Scientist: The target is the bacterial enzyme 2-amino-4-hydroxy-6-hydroxymethyldihydropteridine pyrophosphokinase: MCWALKNRLEQNTTTRNPPLALIAIGANIGNPVATVLRAVERLVDLSAGPILRSSLWRTTPVDCPPGTPPFVNAAAAILPLPDETPESLLQKLLAIENEFGRTRTGHNAPRTLDLDLIAFGTETRQSADLTLPHPRAHARRFVLQPLAEIVPAFLLPGHNATIAELLATLPEGERIERLQIAPAFAIAARIVQRK

The starting design is an 85-residue minibinder: MKLTPENVAKMSDEELREASLKVIKEFEPESEEDEKALKTGFAELGKRDPKRAFLFAQYMGKPPSEFAAEFMKIFAELLKKLEKQ

How does it sit?

Colleague: All structures and effects on binding here are computed, not measured. The binder's helix 4 lies at the centre. Its Leu55 nestles against target Val40, Val44 and Ile51, its Lys51 and Gln58 hydrogen-bond to the target's backbone, and its Arg52 forms salt bridges with target Glu41 and Asp45. Binder helix 5 covers a hydrophobic patch around target Leu20 and Pro50, helix 2 meets target Leu37 and Glu41, and helix 3 reaches target Ile187 and Ile191.

Scientist: Do the binder mutations K51Q and K62L together favour or disfavour binding?

Colleague: They are predicted to disfavour it. Binder Lys51 hydrogen-bonds to the backbone of target Val44 and Ser47, while loop residue Lys62 has no steady partner. Losing those bonds is a plausible cause, but the mutant cannot be placed reliably, and neither mutation is tested alone.

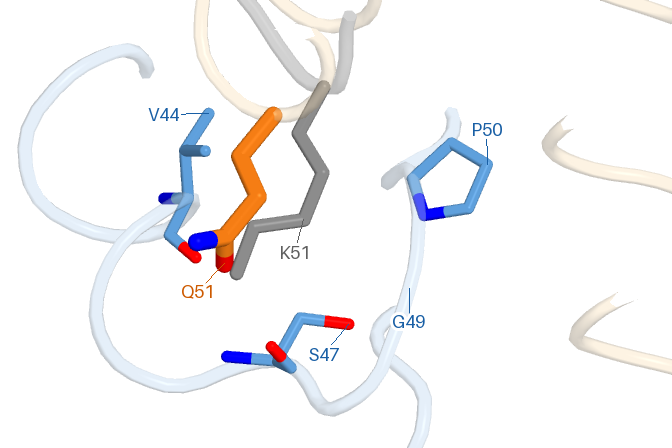
K51Q overlaid on the earlier pose near target Val44, Ser47, Gly49 and Pro50, with the old side chain gray, the new orange and target residues blue. The close-ups each come from a single predicted structure, whose polar contacts are dashed; the text follows the consensus of the predictions, so the two can differ.

Scientist: Can the E28Y mutant out-bind the starting design?

Colleague: No, it is predicted to fall short. Glu28, in a binder loop, only grazes target Pro183. The mutant's placement is uncertain, so contacts don't explain the loss.

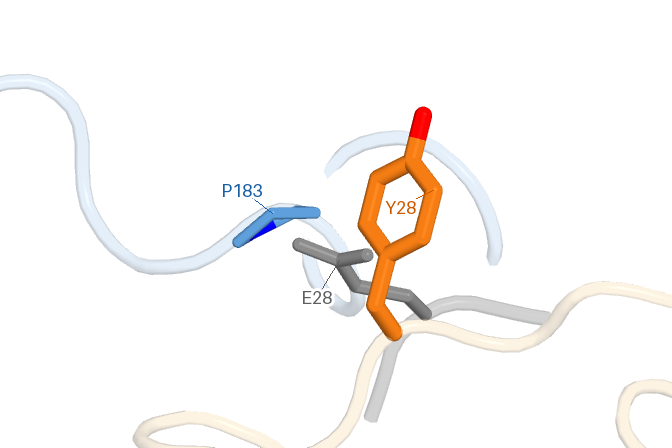
E28Y beside target Pro183.

Scientist: True or false: E35A with F75Y would boost affinity.

Colleague: True, predicted affinity goes up, making this the best design so far. In binder helix 5, Tyr75 keeps the packing against target Leu20 and Leu79 and adds a hydrogen bond to the backbone of target Pro18. In helix 3, Ala35 gives up a salt bridge with target Arg190 and rests against target Ala188. Tyrosine's hydroxyl may suit the edge of a hydrophobic patch, but either mutation could be responsible.

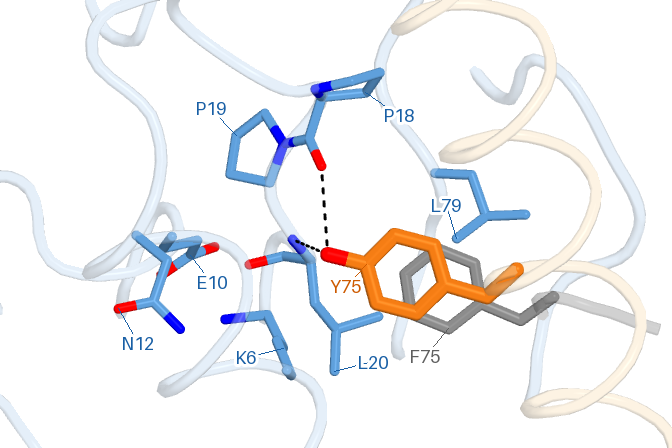
F75Y with target residues including Pro18, Pro19, Leu20 and Leu79.

Scientist: Would F56L disrupt binding?

Colleague: Yes, modelled binding suffers. Phe56 in binder helix 4 lies against target Glu41, whereas leucine finds no lasting contact. The binder shifts, losing contacts with target Arg38, Ile187 and Ala188, so the larger ring may help hold its orientation.

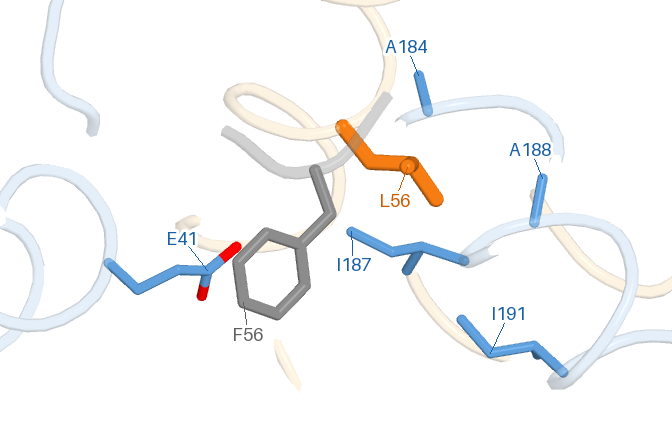
F56L with target Glu41, Ala184, Ile187, Ala188 and Ile191.

Scientist: How would R17G change the interaction?

Colleague: It is expected to weaken it. Binder helix 2 loses its salt bridge to target Glu41, and the pose moves. Glycine offers that acid no partner and may also loosen the helix.

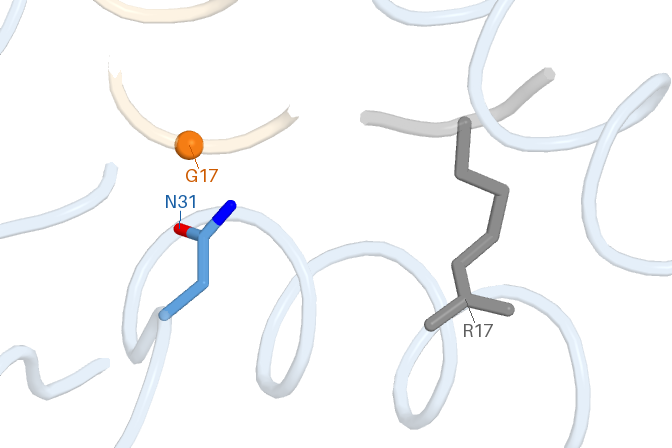
R17G with target Asn31, the earlier binder overlaid on the new pose.

Scientist: Gain, loss or no change from G41L?

Colleague: A predicted gain, and it is carried forward. Neither residue at this position in binder helix 3 steadily touches the target, though binder Leu21 now meets target Glu41. The benefit is probably indirect: leucine favours helices more than glycine does and may improve the binder's internal packing.

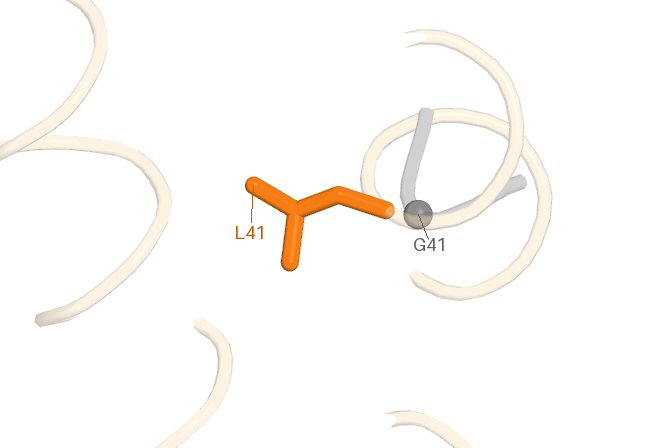
G41L, with no target residue close enough to draw.

Scientist: Do K25R and L79F together favour or disfavour binding?

Colleague: Neither, by the prediction, so they aren't kept. In binder helix 2, Arg25 touches target Ala34 and Leu37 as lysine does, with its positive charge near target Arg38. In helix 5, Phe79 trades leucine's packing against target Asn17 and Pro18 for glancing contact with target Lys6 and Arg16.

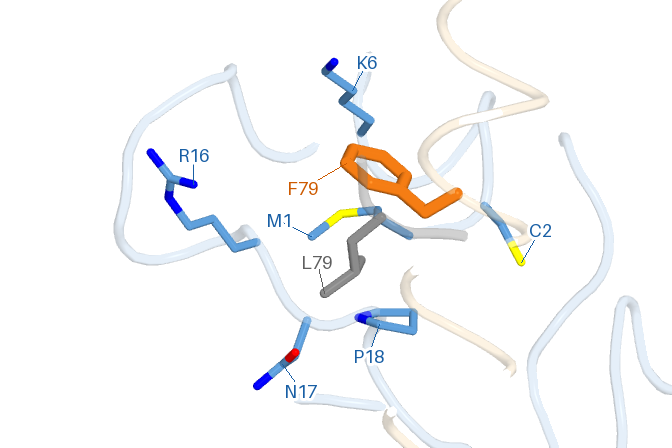
L79F with target residues including Lys6, Arg16, Asn17 and Pro18.

Scientist: Can the K25E mutant out-bind the best design so far?

Colleague: Yes, it is predicted to, and it takes over. Binder Glu25 gives up packing against target Ala34 and Leu37 for a salt bridge with target Arg38. Binder Arg17 also gains one with target Asp45. Since lysine and arginine are both positive, opposite charge is the likely advantage here.

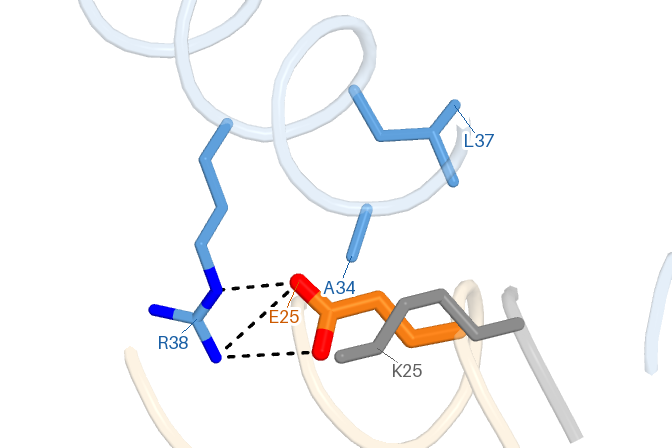
K25E with target Ala34, Leu37 and Arg38.

Scientist: True or false: R52K with Y59R would raise affinity.

Colleague: False; computed affinity drops sharply. Both sit in binder helix 4, where Arg52 pairs with target Glu41 and Asp45, and Tyr59 lies against target Leu37 and Arg53. Lysine may bridge the acids less well, and the new arginine may repel target Arg53. With no dependable pose, both ideas remain tentative.

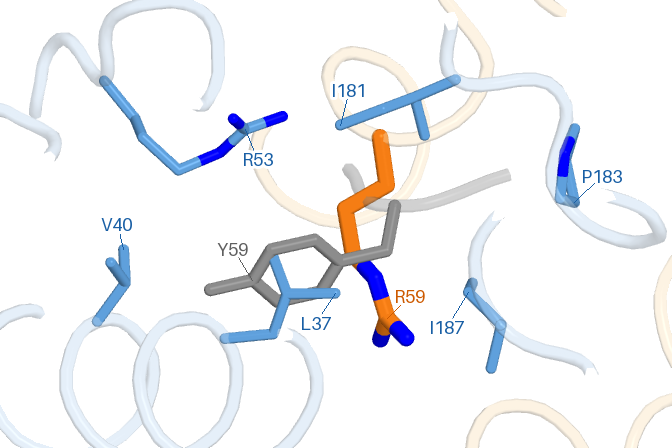
Y59R with target residues including Leu37, Val40, Arg53 and Ile181.

Scientist: Would P29V disrupt binding?

Colleague: No, modelled binding looks undisturbed. Proline in this binder loop touches target Ala184, Ile187 and Ala188, while valine keeps only Ala184. Those extra contacts seem dispensable, but without an improvement, proline stays.

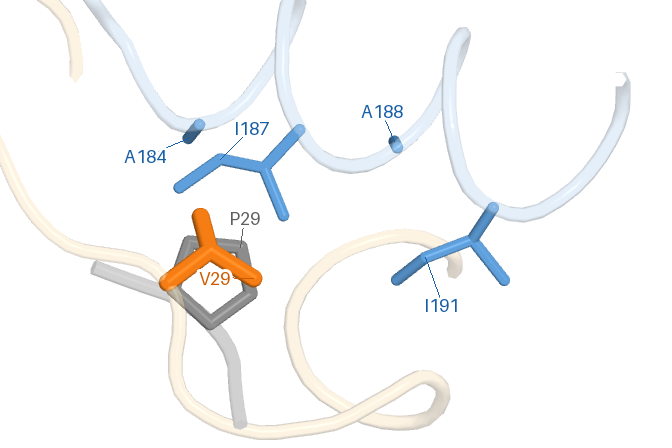
P29V with target Ala184, Ile187, Ala188 and Ile191.

Scientist: How would L38I change the interaction?

Colleague: It likely wouldn't, according to the prediction. Leu38 in binder helix 3 brushes target Ala184, Phe185 and Ala188, and isoleucine settles against Phe185. These similarly sized hydrophobic residues appear interchangeable here, and leucine remains.

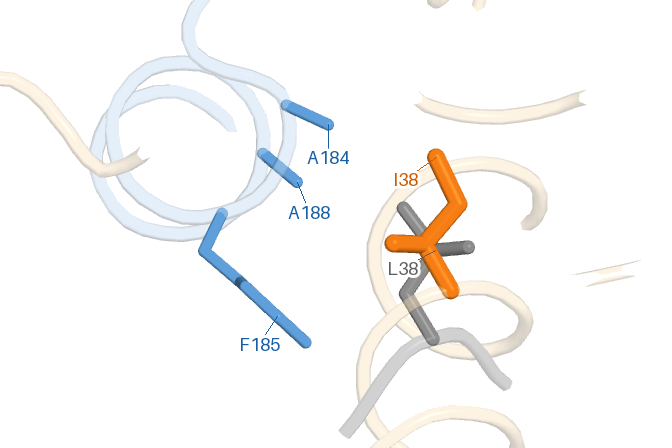
L38I with target Ala184, Phe185 and Ala188.

Scientist: Gain, loss or no change from F54L?

Colleague: A computed loss. Both residues reach target Pro50 from binder helix 4, but an aromatic face may fit proline's ring better. Elsewhere, some packing is rearranged and binder Arg17 loses its salt bridge with target Asp45, which could also contribute.

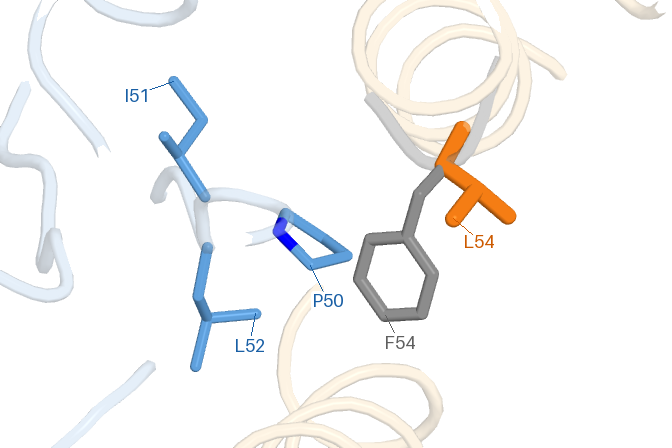
F54L with target Pro50, Ile51 and Leu52.

Scientist: Does R52T favour or disfavour binding?

Colleague: It strongly disfavours predicted binding. Threonine in binder helix 4 scarcely reaches target Val44, and arginine's salt bridges to target Glu41 and Asp45 vanish. This single mutation suggests that the acidic pair needs a long, positive partner.

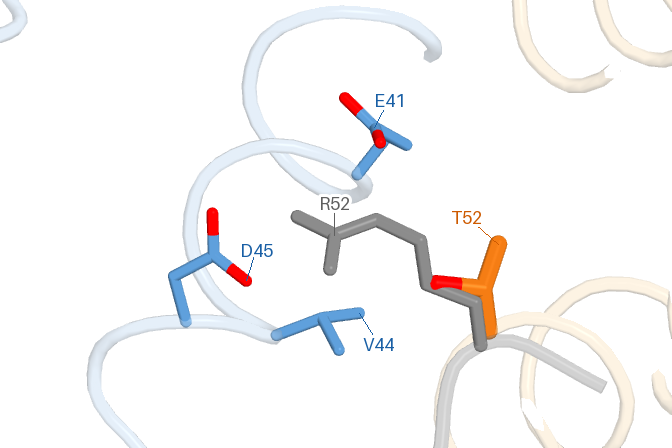
R52T with target Glu41, Val44 and Asp45.

Scientist: Can L38I with L79Y out-bind the best design so far?

Colleague: No, the prediction is a tie, so neither is kept. Binder Ile38 again meets target Phe185, and Tyr79 in binder helix 5 touches target Asn17 and Pro18 just as leucine does. The larger ring seems to add little.

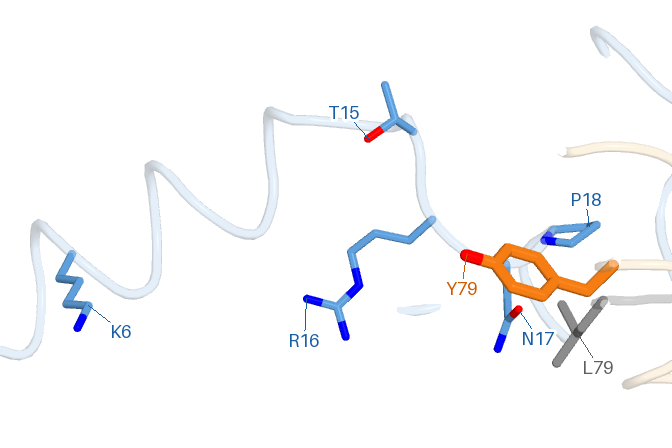
L79Y with target Lys6, Thr15, Arg16, Asn17 and Pro18.

Scientist: True or false: E18Q with R52E would boost affinity.

Colleague: False; predicted affinity falls steeply, and no trustworthy pose emerges. E18Q neutralises a residue in binder helix 2 that pairs with target Arg38. R52E puts an acid where the binder faces target Glu41 and Asp45. Repulsion there would fit the other Arg52 mutants, though E18Q may share the blame.

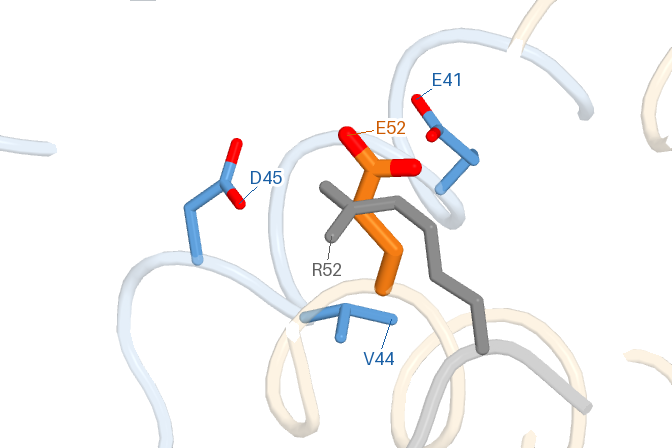
R52E overlaid on the earlier pose, with target Glu41, Val44 and Asp45.

Scientist: Would E26G with S31N disrupt binding?

Colleague: No, the pair enhances predicted binding and is carried forward. Both are binder loop positions. Residue 26 has no stable target contact before or after, and residue 31 only skims target Ile191 either way. The contacts don't explain the gain, though the loop's shape or flexibility might change.

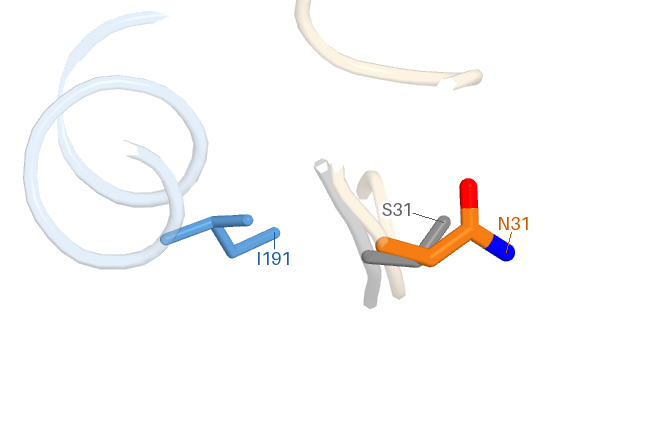
S31N beside target Ile191.

Scientist: How would I24F change the interaction?

Colleague: It is predicted to weaken it. Either side chain in binder helix 2 touches target Leu37, but contact with target Phe185 passes from binder Val23 to binder Phe42. The bulkier ring may disturb nearby packing.

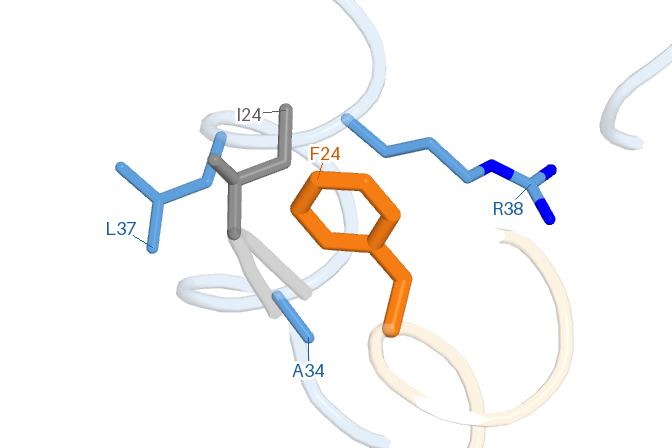
I24F with target Ala34, Leu37 and Arg38, the earlier binder overlaid on the new pose.

Scientist: Which design is best overall?

Colleague: The one carrying E35A, F75Y, G41L, K25E, E26G and S31N. It is predicted to bind far better than the start, with a confidently modelled interface.

Its sequence is: MKLTPENVAKMSDEELREASLKVIEGFEPENEEDAKALKTLFAELGKRDPKRAFLFAQYMGKPPSEFAAEFMKIYAELLKKLEKQ

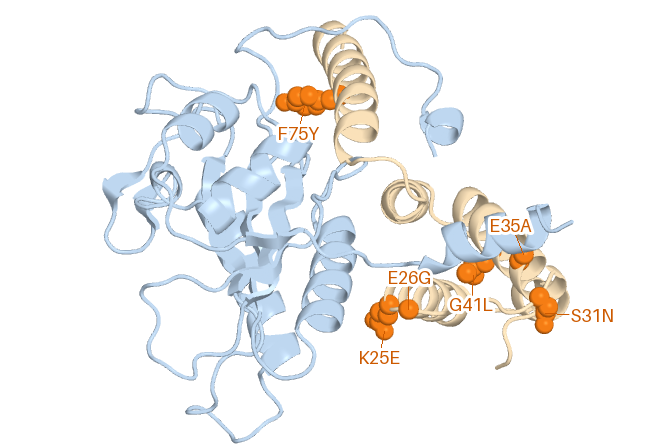
The final complex, with the target pale blue, the binder pale orange and side chains that differ from the start as orange spheres.

Scientist: So what does this target want from a binder?

Colleague: The predictions favour matched charges along the target helix bearing Arg38, Glu41 and Asp45. That means arginines at binder positions 17 and especially 52 facing the acids, and glutamate at 25, probably also 18, facing target Arg38.

They also favour keeping binder helix 4's aromatic Phe54 and Phe56. Its Lys51 and Tyr59 look useful, though they change only in paired mutants, while Leu55's hydrophobic packing and Gln58's backbone bonds are supported by the structures alone. In binder helix 5, the best design covers the patch around target Leu20 with Phe71 and bonds to its edge with Tyr75. Away from the target, leucine is preferred to glycine at binder position 41.

Binder positions 29, 38 and 79 tolerate the swaps tried without benefit. The predictions argue against shortening or reversing the positive side chains facing the acids, shrinking helix 4's phenylalanines to leucine, or putting a bulky ring at binder position 24.